The target is a small peptidoglycan-associated lipoprotein from Bacillaceae.

Target sequence: MKSLSFVFVATFLFLTASCNPVNDSDQLELNKDIKQVVFFSDDENYKQEASYYDAIIELKKEYPAEFDKIVVISAANANRYYDLFKVKQFPAILVVHQDQVLANVNGNVTKDQIIEPLSAVLNNE

Starting nanobody, numbered sequentially along the chain: QLQLVESGGGLVQAGGSMRLSCAASRNTDDWMMGWHRQAPGKQRELVAKIFDGFELYADSVKGRFTISRDNTKNTVYLQMNSLKVEDTAVYYCAALDPSDKTLYWGQGTQVTVSS

Here is the predicted structure of the unmutated complex.
Amino acid sequence: MKSLSFVFVATFLFLTASCNPVNDSDQLELNKDIKQVVFFSDDENYKQEASYYDAIIELKKEYPAEFDKIVVISAANANRYYDLFKVKQFPAILVVHQDQVLANVNGNVTKDQIIEPLSAVLNNE
Amino acid sequence: QLQLVESGGGLVQAGGSMRLSCAASRNTDDWMMGWHRQAPGKQRELVAKIFDGFELYADSVKGRFTISRDNTKNTVYLQMNSLKVEDTAVYYCAALDPSDKTLYWGQGTQVTVSS
Repeated sequence: MKSLSFVFVATFLFLTASCNPVNDSDQLELNKDIKQVVFFSDDENYKQEASYYDAIIELKKEYPAEFDKIVVISAANANRYYDLFKVKQFPAILVVHQDQVLANVNGNVTKDQIIEPLSAVLNNE
Repeated sequence: QLQLVESGGGLVQAGGSMRLSCAASRNTDDWMMGWHRQAPGKQRELVAKIFDGFELYADSVKGRFTISRDNTKNTVYLQMNSLKVEDTAVYYCAALDPSDKTLYWGQGTQVTVSS
């Protein structure tokens, strides 16, 4: 019963507001056996993010498994993950494998400036 | 050339639930869709957004609000549970066309949470 409920949203702070013990559903879970895409979303600048969404649409056609499991983190929370990812500029999209950052594209970029480096590391299996 | 029409707002008692809808005038399957809100005297802030199956929530609503979409109806929803007086705001639907970077806004729907 409670494990079936975990397909939905969980809250970090409200263990006492709900009937569940909390698994922190926004806890970062990386599968070290595969390359994983991590996207740091910058909520305050949709125009810079548009190129990232456009790139994700295109890349998912070639790498559906990696993009079906995309990890999305708010830039406002990125300091929690700085030791893992070393990201200082947002938005940002990374490819990570075995705790190594294989690609990092950040800031105000075009679609092709995202696709080219990500494709290079995703093709290299 | 996109119209967004929000509905479902109104008055609700604290602790209650409400579901907002945003109907788009054409296909937005590949678009980022989102909900923002603006309380009196405050800046508009992100509540939730959805793109290609991933969702992002403001910390203040995480665990209480759920964004979802039904692409067969060109509609995005915001299910709001455990509402608080602080959730009182005008709620706006947003849609971002990633190909030309155009950001569209709806007209807004008022949500009022009474204690």

All structures and changes in binding described here are computed predictions, not measurements.

The first mutant, F51V/L96I, is a poorer predicted binder than its parent, the starting nanobody. In the parent, Phe51 of CDR2 lies against target Tyr53, Ile56 and Ile57, and Leu96 of CDR3 against target Tyr46, Ala50 and Tyr53. The β-branched replacements may fit these helical surfaces less well, but the mutant cannot be placed reliably on the target.

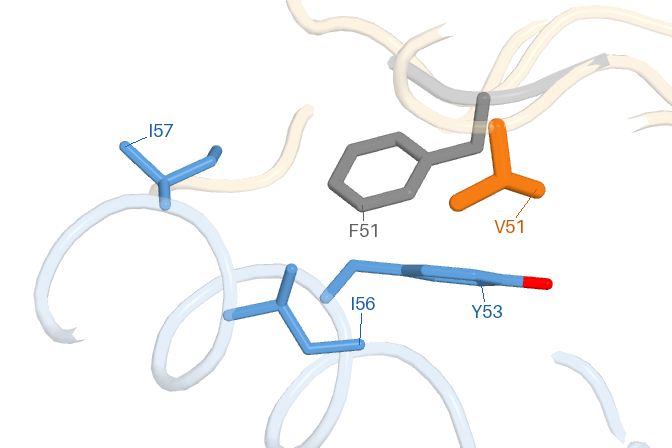
F51V laid onto the parent's pose near target Tyr53, Ile56 and Ile57, with the old side chain gray, the new one orange and target residues blue. Here and below, any dashes link polar atoms that lie close in one sampled model; the text follows the consensus of the predictions, so the two can differ.

M32V, in CDR1, is predicted to strengthen binding and becomes the parent. Met32 touches target Tyr46 and Tyr53, whereas the shorter valine reaches only Tyr53. The contacts do not explain the gain.

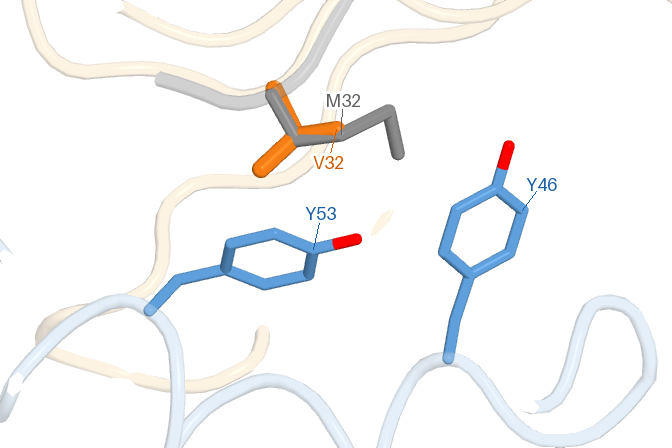
M32V beside target Tyr46 and Tyr53.

V32L/D52E/P98N is predicted to be severely damaging. Leu32 regains target Tyr46, and Glu52 preserves the aspartate's salt bridge to target Lys60. Pro98, however, rests on target Tyr53 and Asp54, while asparagine only grazes Asp54 and Ile57. Binder Phe54 and Leu96 also leave target Tyr53. Poorer packing around that ring may outweigh a new salt bridge from binder Lys101 to target Asp54.

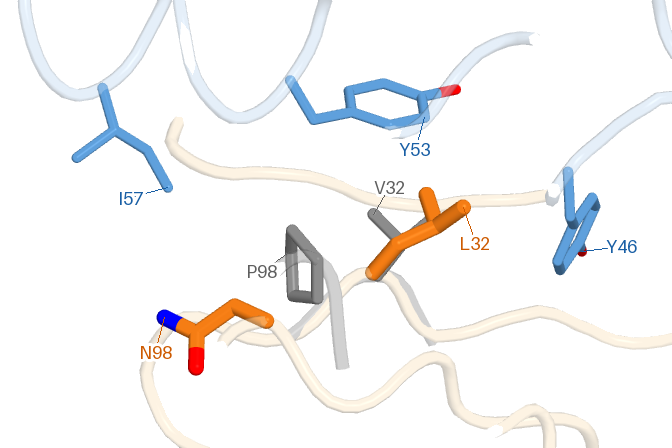
P98N and V32L near target Tyr46, Tyr53 and Ile57, with the parent laid onto the new pose.

K49H/P98I is a far poorer predicted binder. The parent's Lys49 forms hydrogen bonds with target Ser41 and Tyr53 and a salt bridge with Glu49. Histidine, shorter and mostly uncharged, lies against target Tyr46 and Tyr53 but retains only the bond to Tyr53. Ile98 keeps target Asp54 and loses Tyr53, and the binder shifts. The broken polar network is a plausible cause, although neither substitution is isolated.

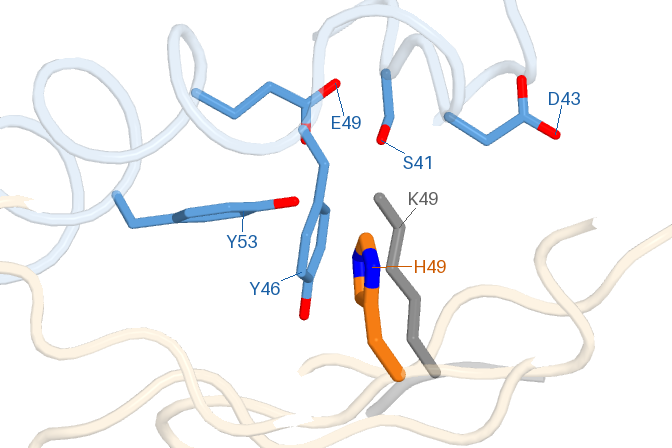
K49H among target Ser41, Tyr46, Glu49 and Tyr53.

F54L/L56I/S99G is predicted to weaken binding. Binder Phe54 spans target Phe39, Tyr53, Ile70 and Val72; leucine gives up both aromatic partners. Residue 56 moves from target Ser74 to Val72, and residue 99 remains at the fringe of target Asp54. The mutant may suffer from losing nonpolar contact with little in return.

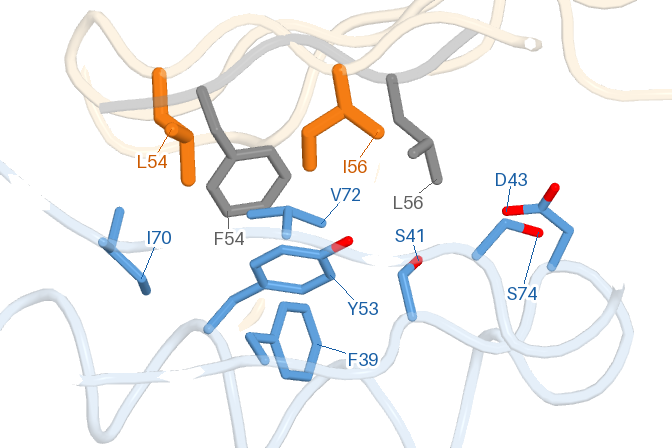
F54L and L56I near target Phe39, Tyr53, Ile70, Val72 and Ser74.

D52P/F54N is predicted to be damaging. Pro52 exchanges the salt bridge to target Lys60 for contact with Ile57. Asn54 stays against target Ile70 and Val72 and hydrogen-bonds to the Ile70 backbone, but loses Phe39 and Tyr53. Nearby, binder Phe51 leaves target Ile56 and Ile57 for Phe39, suggesting a CDR2 rearrangement that the new bond does not repay.

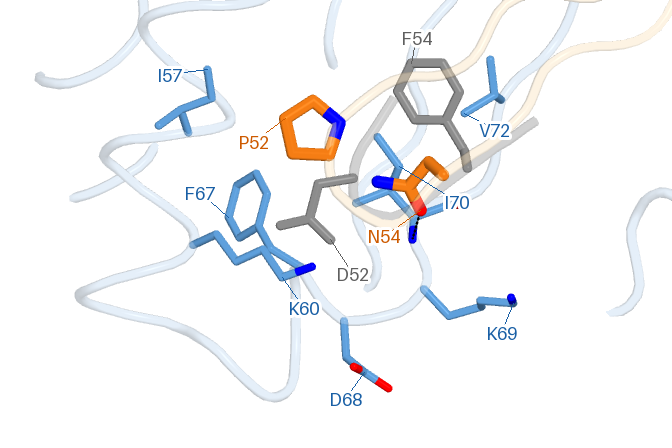
F54N and D52P near target Ile57, Lys60, Ile70 and Val72.

With F51I/D52Q, predicted binding weakens sharply. Ile51 retains target Tyr53 and Ile57 but not Ile56, and neutral Gln52 loses the salt bridge to target Lys60 without finding a lasting partner. The binder moves, and its Phe54 and Pro98 part from target Tyr53. Loss of the ring, the charge or both could be responsible.

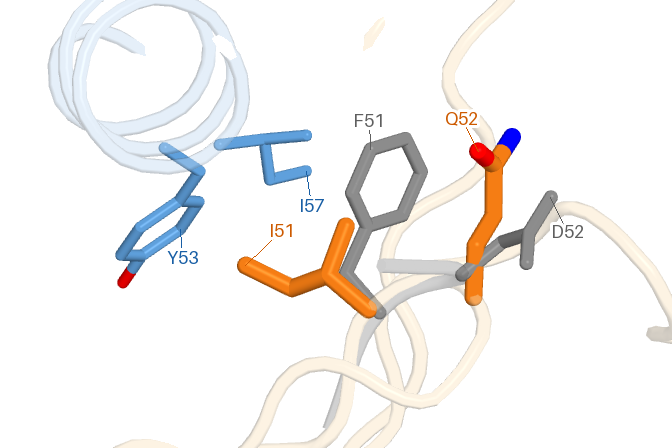
F51I and D52Q near target Tyr53 and Ile57, with the parent laid onto the new pose.

K49R/K101Q is a much poorer predicted binder. Yet Arg49 keeps the lysine's bonds to target Ser41, Tyr53 and Glu49 and adds contact with Tyr46, while Gln101 touches target Ala50 as its predecessor does. These contacts offer no explanation, though the bulkier guanidinium group might fit the site less comfortably than an amine.

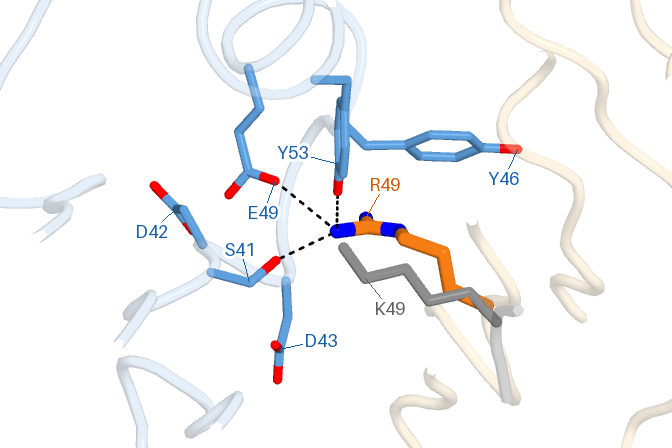
K49R among target Ser41, Tyr46, Glu49 and Tyr53.

L96D/P98M is predicted to weaken binding greatly. Where Leu96 covers target Tyr46, Ala50 and Tyr53, aspartate scarcely reaches Tyr46. Met98 trades target Tyr53 and Asp54 for Ala50, the pose changes, and binder Asp52 loses its salt bridge. A carboxylate is costly to remove from water and probably suits this largely nonpolar patch poorly, although replacing the proline may also contribute.

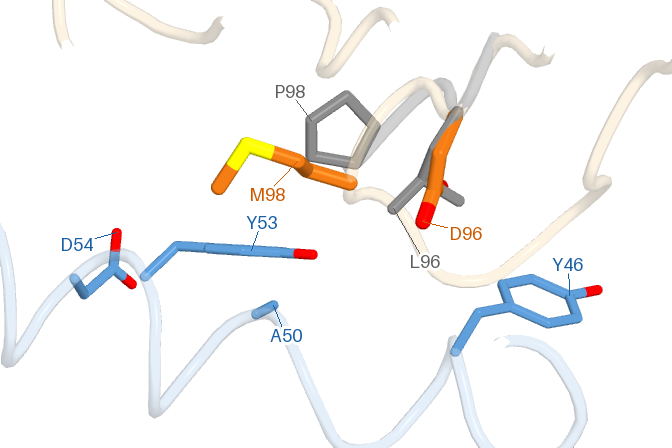
P98M and L96D near target Tyr46, Ala50, Tyr53 and Asp54, with the parent laid onto the new pose.

F54I/L96F is predicted to be advantageous, and both substitutions join Val32 in the parent. Phe96 keeps the leucine's partners and adds target Lys47, while Ile54 retains only target Ile70. Binder Val32 now reaches target Tyr46, and binder Lys49 gains a hydrogen bond to the backbone of target Asp43. Fuller coverage of the helix may offset the contacts lost at position 54, but the two effects cannot be separated.

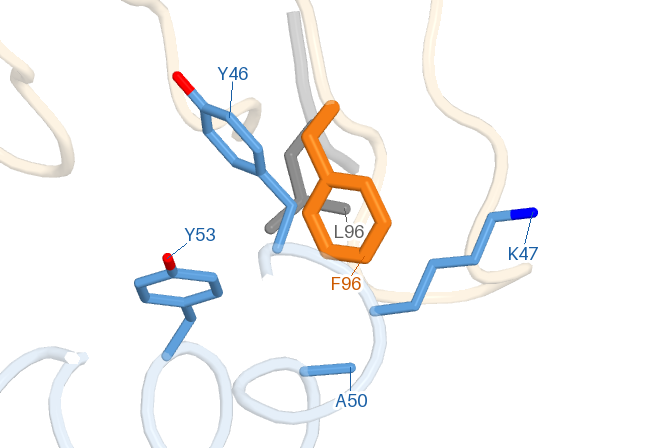
L96F beside target Tyr46, Lys47, Ala50 and Tyr53.

S99K/K101L is predicted to be tolerated, with no clear gain, so the parent stays. Lys99, like serine, only skims target Asp54. Leu101 replaces the lysine's packing against target Ala50 with glancing contacts to Lys47 and Ala50. Both positions appear peripheral.

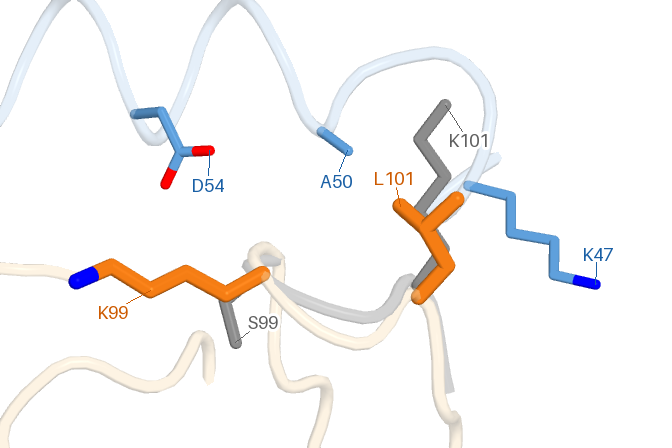
K101L and S99K near target Lys47, Ala50 and Asp54.

K101E leaves predicted binding essentially unchanged and is not carried forward. Glutamate rests against target Ala50 just as lysine does. Tolerance of a charge reversal suggests that charge matters little here.

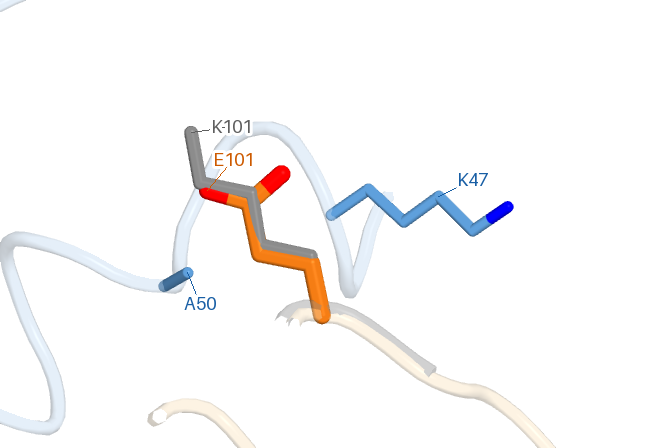
K101E beside target Lys47 and Ala50.

L56S/S99Y/K101Q is a poorer predicted binder. Leu56 contacts Val72 and Ser74 of the target, but serine keeps only Val72. Tyr99 finds no stable partner, and Gln101 touches target Lys47 as well as Ala50. Since positions 99 and 101 have accepted other changes, the lost hydrophobic bulk at 56 is the likeliest cause.

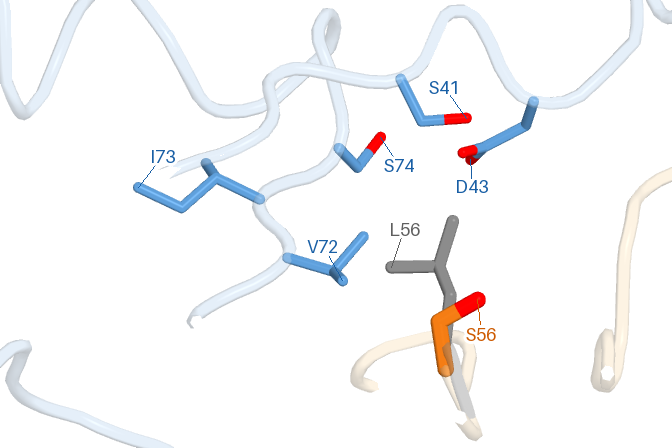
L56S near target Val72 and Ser74.

D52E/L103N is predicted to weaken binding. Glu52 preserves contact with target Ile57 and a backbone hydrogen bond to Lys60, but loses the salt bridge. Leu103 lies against target Tyr46, which the polar asparagine hardly meets. Binder Lys49 also loses its bond to the target Asp43 backbone. Any of these losses could contribute.

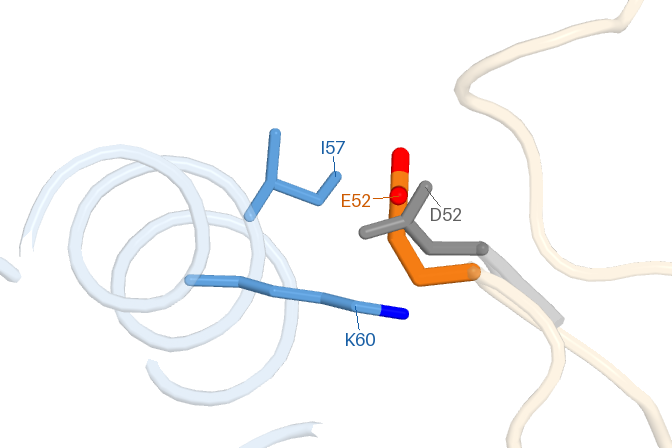
D52E beside target Ile57 and Lys60.

V32F/G53D/I54V is a better predicted binder and becomes the parent. Phe32 adds target Ala50 to the valine's Tyr46 and Tyr53. Binder Asp53 makes a backbone hydrogen bond to target Lys60, where glycine has no persistent contact, and binder Asp52 gives up its own such bond. Residue 54 moves from target Ile70 to Ile56 and Ile57. As the binder resettles, its framework Arg44 forms a salt bridge with target Glu44. The gain may belong to this whole rearrangement.

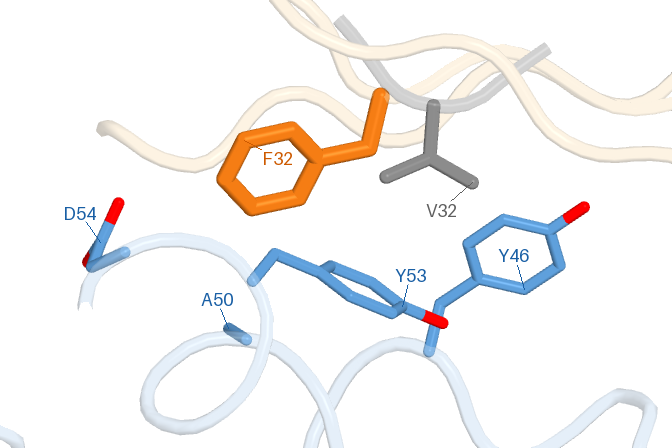
V32F beside target Tyr46, Ala50, Tyr53 and Asp54.

F32V/F51L/D53N is predicted to be damaging. Val32 loses target Ala50, and Leu51 loses target Ile56. Asn53 hydrogen-bonds to target Lys60 and to the backbone of Phe67 and Asp68, but the binder shifts and its Arg44 separates from target Glu44. The added hydrogen bonds apparently do not compensate for the lost rings and salt bridge.

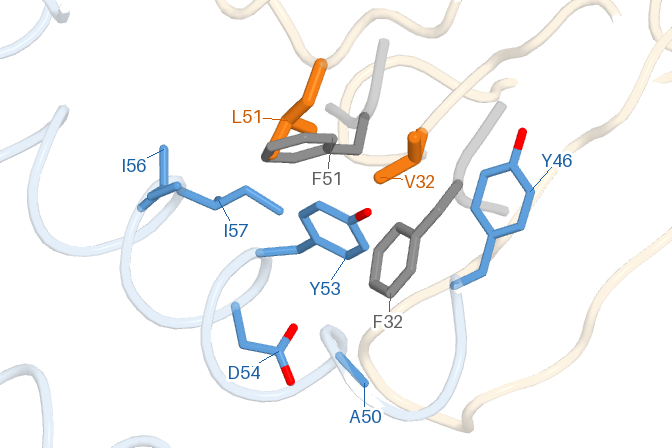
F51L and F32V near target Tyr46, Ala50, Tyr53, Ile56 and Ile57.

K49F is predicted to be severely damaging. The parent's Lys49 lies along target Tyr46 and Tyr53, pairs with Glu49, and hydrogen-bonds to Ser41, Tyr53 and the Asp43 backbone. No dependable pose emerges for the mutant. Phenylalanine offers neither a charge nor a side-chain hydrogen-bond donor, which probably accounts for the loss.

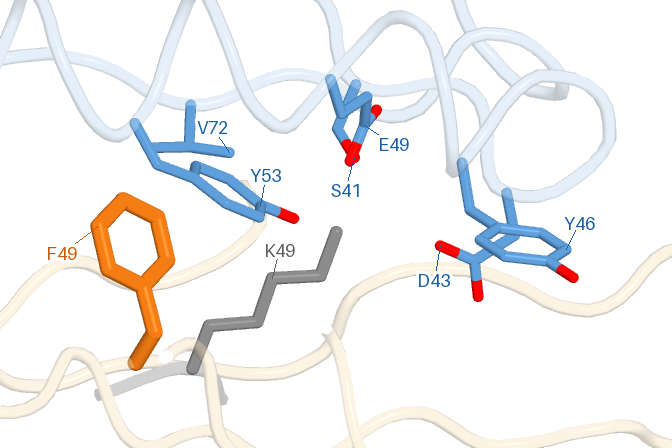
K49F among target Ser41, Asp43, Tyr46, Glu49 and Tyr53.

The best design overall carries M32F/G53D/F54V/L96F. It is a far better predicted binder than the starting nanobody, and its interface is modelled with confidence.

Final sequence: QLQLVESGGGLVQAGGSMRLSCAASRNTDDWFMGWHRQAPGKQRELVAKIFDDVELYADSVKGRFTISRDNTKNTVYLQMNSLKVEDTAVYYCAAFDPSDKTLYWGQGTQVTVSS

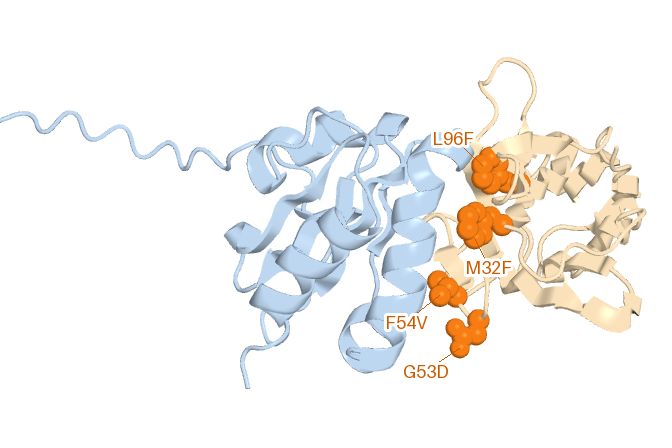
The final complex, with the target pale blue, the binder pale orange and the side chains that differ from the start as orange spheres.

Against this target, the predictions favor a lysine anchor surrounded by hydrophobic packing. Binder Lys49 engages target Ser41, Asp43, Glu49 and Tyr53. Every mutant replacing it fares much worse, even one with arginine, although only phenylalanine is tested alone.

The target's helical face, from Tyr46 to Ile57, is best served by phenylalanines at binder positions 32, 51 and 96, supported by Leu103, while binder Leu56 covers target Phe39, Ile70 and Val72. Binder position 54 can be a smaller hydrophobic residue in this setting. At the edges, the favored design has aspartates at 52 and 53 near target Lys60, and Arg44 opposite target Glu44. These preferences come mostly from combined substitutions and are therefore less certain individually.

Binder positions 99 and 101 appear permissive. The predictions disfavor mutants that disturb Lys49, shrink Phe51, replace Asp52 or Pro98, or put small polar side chains at 56, 96 or 103.